# Designing a minibinder for an Lrp/AsnC family transcriptional regulator

Target sequence: MPNIIRCRRTSGRWIRQGVIVVAIDEIDERIVWELCREARLPNKELAERVGIAPSTCLVRVRALVQNGVLRSFHAQPDWASLGLPIEAIVAVRLKAQARAQIKTYAQRVVTLPNVLNVFFLGGADDFLIHVACTSTGQLRDFVATELSMDSSVASTQTNIIFDHLIGVQHMAAGASWADVREAVSTH

Starting binder, 89 residues: GLQEAMDEDLKNLKKVQRDFQRAIASGFSSRVRRRLERSMEKARRAAEKLKAELARAEASGDPDEIEMAKQLLRLQTALFARIEAKENQ

The predicted pose of the binder on its target:
């Protein structure tokens, strides 16, 4: 049990002697994982699963959203069914002189049509841009016009996504890999 | 052209994947196995067309399109290898 001497709040986190301590309890953690698996779960049913009153559950969920632990709620469509069968990850490297404006670049790209996700990286590439397109022609046009022609961009590499799988939405909190795999296979 | 061949190849590969999943679920029944074989044959023909378009484009085509075409061909090789391994179990 950690000996907490002094904590202060910084962007929804607690700091103790320079170590960040996140102040969510076990009930909040269970709420988060239930909603990761089934975001449209009615509040009454969520409350039942985590063992609390519905009014308490509602307050906790609102707090988790307000403090940023729950960032957002989104559907996971089958993009092919919506006429967007070509999914890709485009790796982008910026020119060295453009990296001072990296936040501005990311904010612009996330608003572009067909962009589903943008990941800022610490590695050789600066961004991975997840896109869905109607055709390889549209994908090529997107890369050419929105990325390669941008004076900030040094290079791009496009990787076609053959299959996009959504994770089971749980973390191994002390469970062995065998226990997790067996549980998934019985469902 | 190359873009059209890629679109067709990817469409056929996704169909092969769906038929493969059905074959696994059915224990490779004769009817489902035959459907898988037909979709694999269509994908092979689409891949030969894609290889021809890639060869034409490799000298003077767009490097990004050339790389995407190569990715699709590698993906087909990997998918077919997985299917062959499963059928031998």
């Amino acid at each position: 049990m950690p000996n907490i001497i002094r904590c202060r709040r910084t962007s929804g986190r607690w700091i103790r002697q320079g170590v960040i301590v996140v102040a969510i309890d076990e009930i909040d953690e269970r709420i988060v994982w239930e909603l990761c698996r089934e975001a449209r779960l009615p509040n009454k049913e969520l409350a039942e699963r985590v063992g609390i009153a519905p009014s308490t559950c509602l307050v906790r969920v609102r707090a988790l959203v307000q403090n940023g632990v729950l960032r957002s709620f989104h559907a996971q469509p089958d993009w092919a069914s919506l006429g967007l069968p070509i999914e890709a990850i485009v790796a982008v490297r910026l020119k060295a002189q453009a990296r001072a404006q990296i936040k501005t670049y990311a904010q612009r790209v996330v608003t572009l049509p067909n962009v589903l996700n943008v990941f800022f990286l610490g590695g050789a590439d600066d961004f991975l841009i997840h896109v869905a397109c109607t055709s390889t022609g549209q994908l090529r046009d997107f890369v050419a016009t929105e990325l390669s022609m941008d004076s900030s961009v040094a290079s791009t590499q496009t990787n076609i996504i053959f299959d996009h799988l959504i994770g089971v939405q749980h973390m191994a909190a002390g469970a062995s890999w065998a226990d997790v795999r067996e549980a998934v296979s019985t469902h | 052209g190359l873009q059209e061949a890629m679109d067709e190849d990817l469409k056929n590969l996704k169909k092969v994947q769906r038929d493969f999943q059905r074959a696994i679920a059915s224990g490779f029944s004769s009817r489902v196995r035959r459907r898988l074989e037909r979709s694999m044959e269509k994908a092979r023909r689409a891949a030969e067309k894609l290889k021809a378009e890639l060869a034409r484009a490799e000298a003077s085509g767009d490097p990004d399109e050339i790389e995407m075409a190569k990715q699709l061909l590698r993906l087909q090789t990997a998918l077919f290898a997985r299917i062959e391994a499963k059928e031998n179990q």

The site on the regulator spans helical residues T136, G137, L139, R140 and V143, strand residues I86, T158, N159 and I160, and loop residues P85, S135, I161, F162 and D163. The binder meets it with helices 1 and 3 and a loop.

Nothing here is measured: all structures and outcomes are computed. Each variant is compared with the parent sequence, meaning the best design so far. Substitutions are in the binder, and residues numbered above 100 always belong to the target.

## 1. L10F and L72I

Under this variant, interaction with the target is predicted to be favoured. In helix 1, L10 touches only F162, whereas F10 also reaches I160 and target I86, plausibly filling a hydrophobic patch better. In helix 3, L72 grazes I160 and I72 makes no lasting contact. The ring is the tempting explanation, though its effect isn't isolated. Both substitutions carry forward.

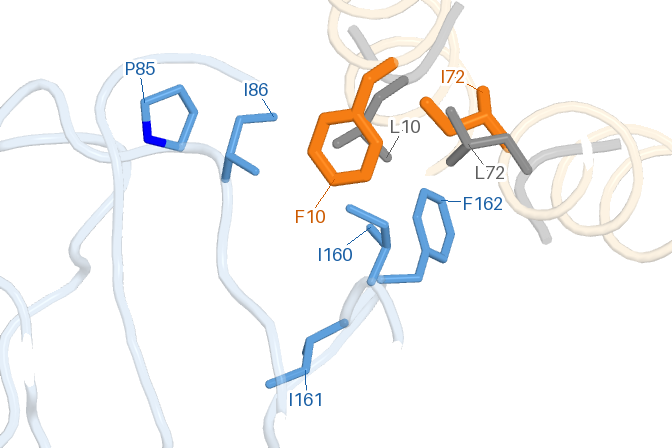
L10F and L72I near target I86, I160 and F162, with old side chains gray, new ones orange and target residues blue. These views use one predicted model apiece and draw its polar contacts as dashes; a bond that most other predictions lack is treated as absent in the text.

## 2. F10L and F80K

This pair is likely a setback. Restoring leucine keeps I160 but gives up F162 and target I86, while binder position 80 stays off the interface either way. That fits a need for the ring, although F80K could matter indirectly. The parent stays.

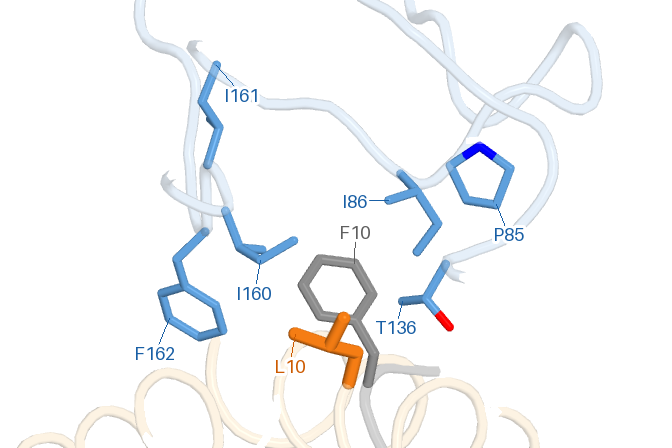
F10L beside target I86, I160 and F162.

## 3. D7A and Q17K

If these substitutions go ahead, the parent is expected to be the far better binder. In helix 1, D7 lies against S135 and hydrogen bonds to T136, including its backbone, while Q17 contacts F162 and hydrogen bonds to D163. Alanine cannot replace D7's side-chain bonds, and lysine changes both reach and charge. The variant has no reliable docked arrangement, so I can't apportion blame. Both are dropped.

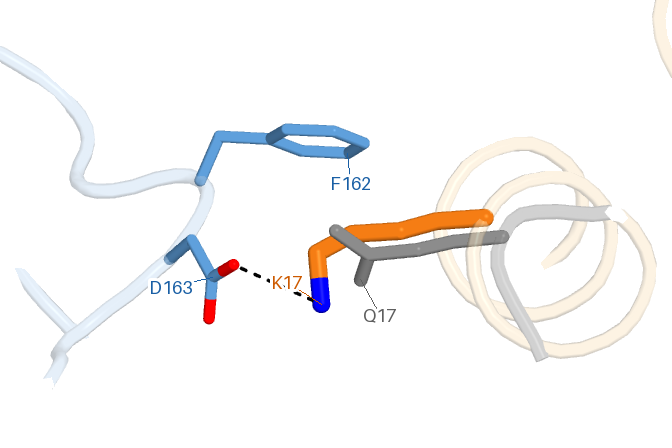
Q17K beside target F162 and D163.

## 4. Q3S

With Q3S in place, the binder is predicted to bind about the same. Near the start of helix 1, serine loses glutamine's contact with G137 but keeps the backbone hydrogen bond to T136, which needs no long side chain. The parent keeps Q3.

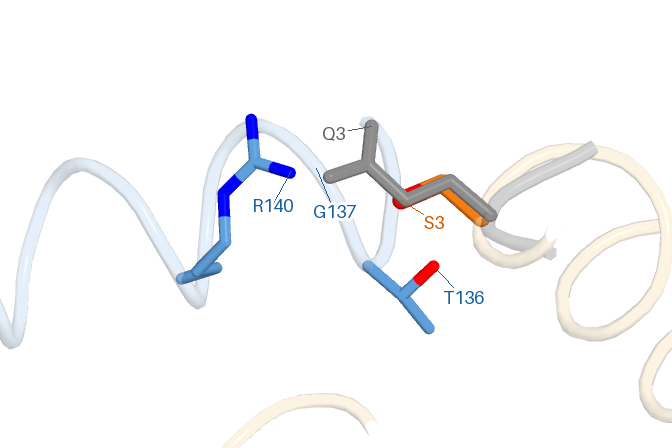
Q3S beside target T136 and G137.

## 5. M68S

Judged against the parent, M68S greatly diminishes predicted binding. From helix 3, methionine nestles against L139, R140 and I160. Serine is presumably too short and polar to cover that surface, and the complex can no longer be modelled with confidence. M68 stays.

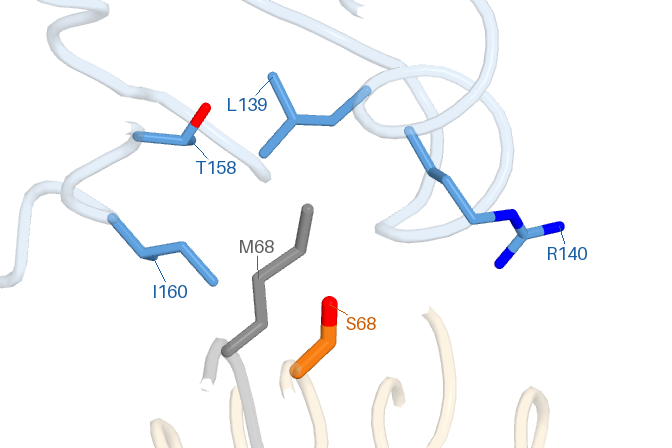
M68S beside target L139, R140 and I160.

## 6. M6R and E65D

Under this variant, predicted interaction with the target is essentially unaffected. In helix 1, R6 rests on T136 as methionine does and adds a hydrogen bond. In helix 3, the shorter D65 still touches R140 but loses glutamate's salt bridge. These effects may cancel, or both may be minor. Neither substitution is kept.

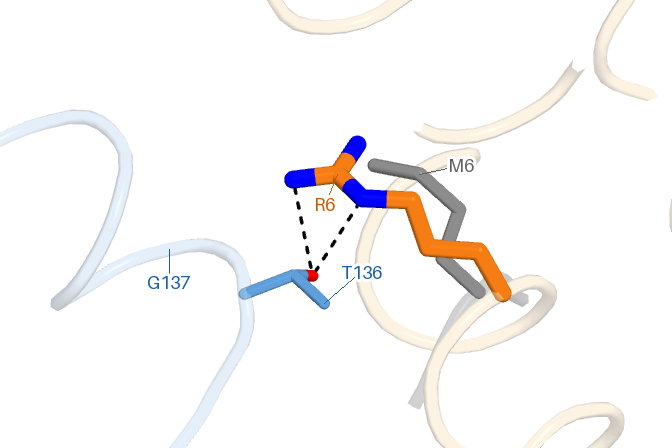
M6R beside target T136 and G137.

## 7. D64F and E65L

This pair is likely an improvement. D64 has no persistent target contact, but F64 reaches from helix 3 to L139, R140, V143 and T158. L65 stays against R140 without the salt bridge. Meanwhile, binder M68 shifts from L139 and R140 toward T158, and binder Q71 regains a hydrogen bond to N159. The added nonpolar burial probably outweighs the lost charge pair. Both substitutions join the parent.

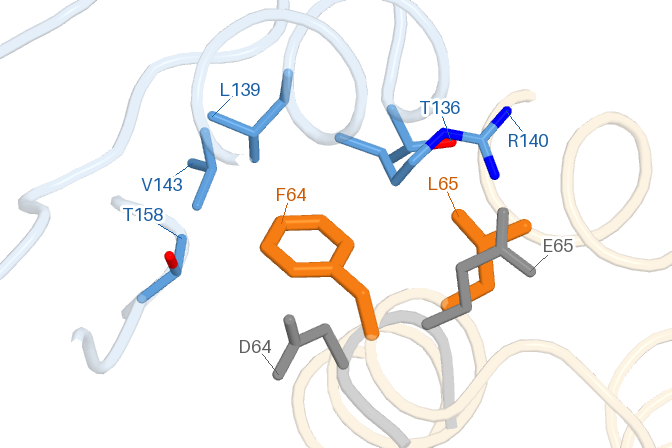
D64F and E65L among target L139, R140, V143 and T158.

## 8. M6S

If M6S goes ahead, the parent is predicted to be outperformed. Methionine sits against T136 and serine hardly reaches it, but binder L65 now contacts T136. My reading is that a small residue leaves room that methionine, and presumably arginine, would occupy. S6 carries forward.

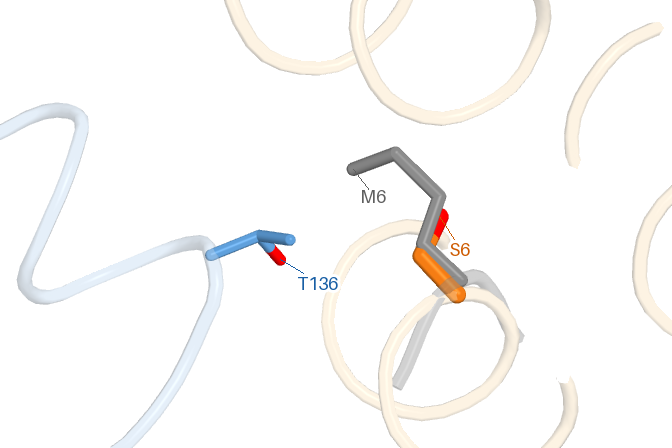
M6S beside target T136.

## 9. Q3S

With Q3S in the current parent, the binder is predicted to bind better. Here Q3 merely touches G137, whereas S3 hydrogen bonds to T136 through both backbone and side chain, and to the backbone of G137. The same substitution is neutral in variant 4, so the intervening changes, perhaps nearby S6, seem to let serine settle closer. S3 is kept.

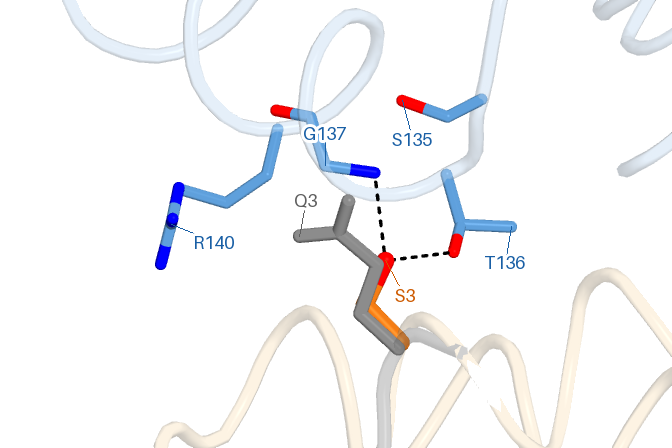
Q3S beside target S135, T136 and G137.

## 10. D62Y and L65M

Judged against the parent, this pair sharply reduces predicted binding. D62, in the binder's loop, forms a salt bridge with R140, while tyrosine has no stable contact. M65 retains leucine's contacts with T136 and R140, and binder Q71 loses its bond to N159. I suspect the missing charge, especially with E65 already gone, but two things change at once. Both are dropped.

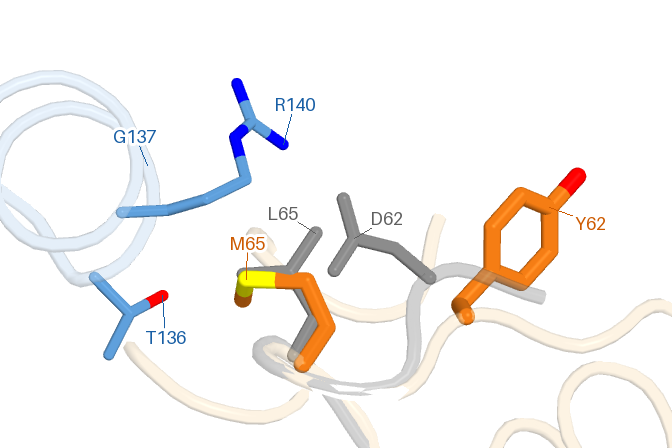
L65M and D62Y near target T136 and R140.

## 11. Q71Y and L75M

Under this variant, interaction with the target is expected to be disfavoured. From helix 3, Q71 hydrogen bonds to N159 and the backbones of T158 and I160. Tyrosine only leans on N159 and I160, while M75 adds I160 to leucine's contact with F162. An amide can both donate and accept bonds along a strand, and extra packing apparently doesn't make up for that. The parent stays.

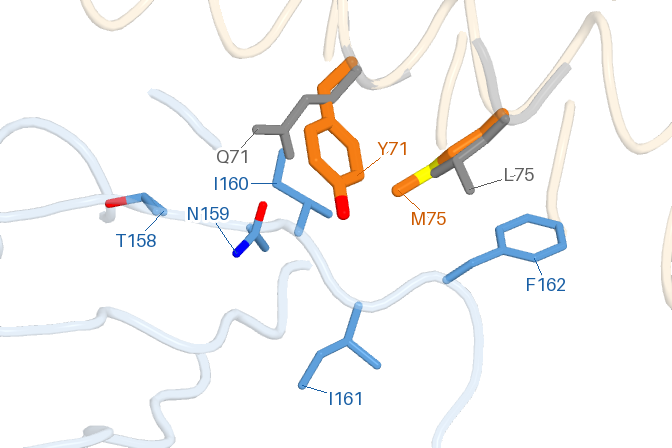
Q71Y and L75M along target T158, N159, I160 and F162.

## 12. F64Q

F64Q is likely a step backward. Glutamine keeps R140 but loses L139, V143 and T158. Binder M68 moves from T158 toward T136, L139 and R140, and Q71's bond to N159 disappears. This single substitution supports a role for the ring itself, probably in covering the patch and positioning its neighbours. F64 stays.

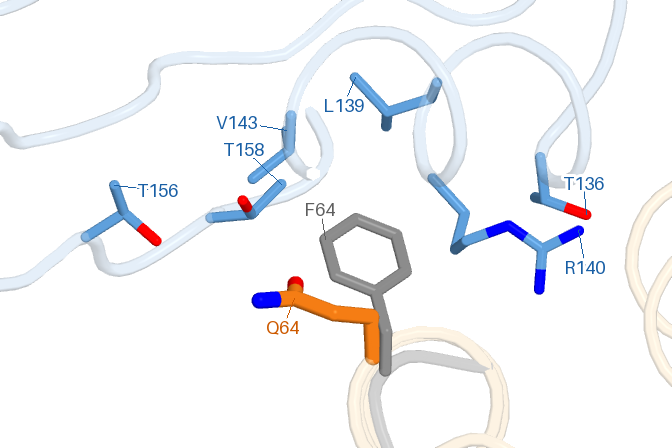
F64Q among target L139, R140, V143 and T158.

## 13. K14Y

If K14Y goes ahead, the parent is predicted to remain the better binder. In helix 1, K14 lies along F162 and hydrogen bonds to its backbone. Tyrosine instead bonds to target D78 and touches target A80. Those new partners seem a poor exchange for F162, and K14 is retained.

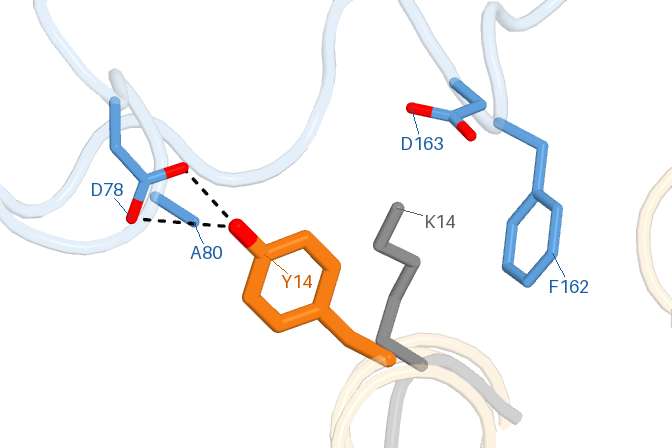
K14Y near target D78, A80 and F162.

## 14. L75N

With L75N in place, the binder is expected to bind far worse. Asparagine still touches F162, but binder L13 and K14 stop packing there and S3 loses its bond to G137. New contacts appear, including a salt bridge from binder R18 to target D78, without rescuing it. A polar amide probably unsettles the hydrophobic cluster around F162. L75 stays.

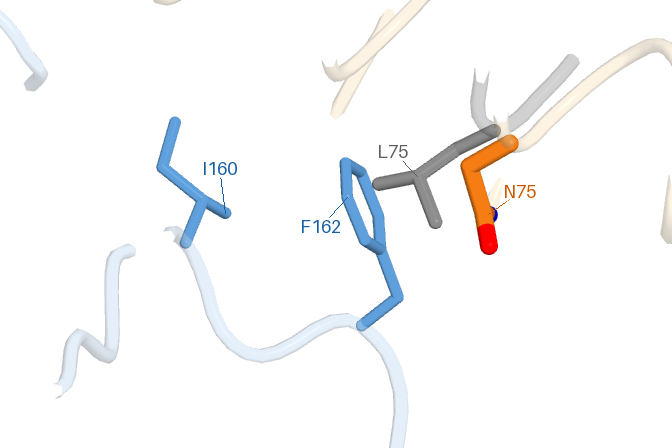
L75N beside target I160 and F162.

## 15. L79N

Judged against the parent, L79N greatly weakens predicted binding. L79, a turn further along helix 3, also rests on F162, and with asparagine there is no trustworthy docked model. Again the likely cost is a polar group beside that ring. L79 is retained.

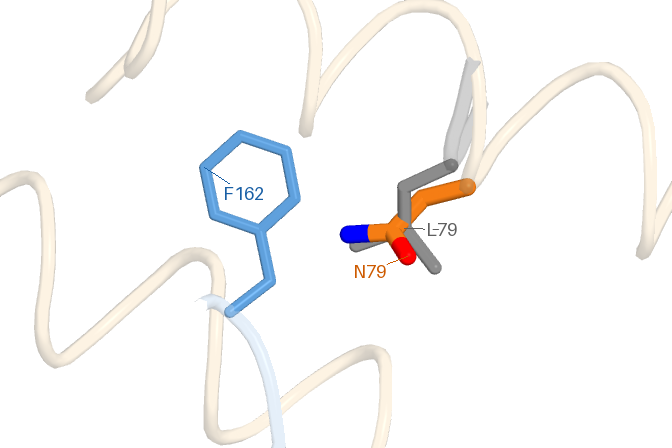
L79N beside target F162.

## 16. K14L and L65M

Under this variant, predicted interaction with the target is disfavoured. L14 still contacts F162 but cannot make lysine's hydrogen bond to its backbone, and M65 has the same partners as leucine, T136 and R140. As with K14Y, the lost bond is a reasonable suspect, though L65M is never tested alone. Neither is kept.

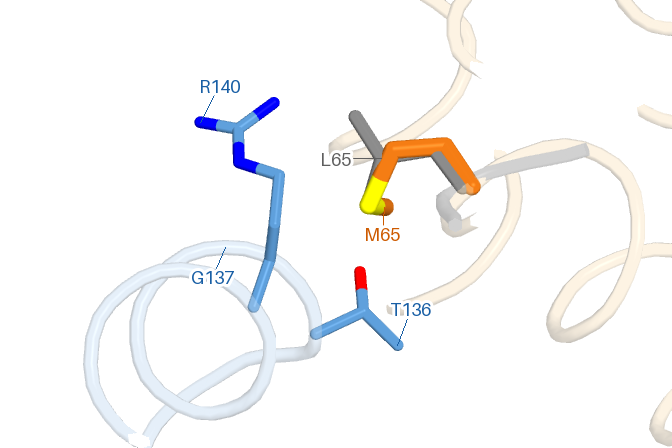
L65M beside target T136 and R140.

## What this target wants

The best design is variant 9, carrying Q3S, M6S, L10F, D64F, E65L and L72I. It is predicted to bind far better than the start, with a confidently modelled interface.

Final sequence: GLSEASDEDFKNLKKVQRDFQRAIASGFSSRVRRRLERSMEKARRAAEKLKAELARAEASGDPFLIEMAKQILRLQTALFARIEAKENQ

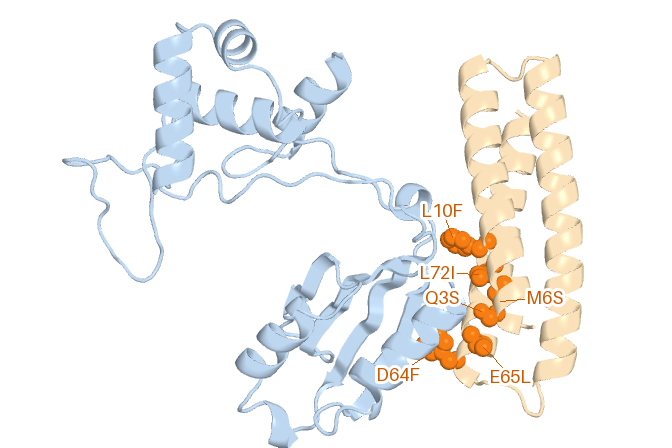
The final complex, with the target pale blue, the binder pale orange and side chains that differ from the start as orange spheres.

The predictions favour hydrophobic cover in two places. Around target F162, that means binder F10, which also reaches target I86 and I160, together with L13, L75 and L79. Across target L139, R140, V143, T158 and I160, it means an aromatic F64 and a long, nonpolar M68, with L65 alongside.

Around those patches, they favour well-placed polar groups: binder S3 and D7 at T136, K14 at the F162 backbone, Q17 at D163, an acidic D62 at R140, and Q71 along the strand. The case for D7, Q17, D62 and Q71 rests on paired substitutions, so it is less certain. A small serine at position 6 appears to leave useful room.

On these predictions, avoid polar replacements at binder positions 64, 68, 75 and 79, and avoid trading hydrogen bonds to the target backbone for bulk. A neutral substitution can be worth retesting once its neighbours change.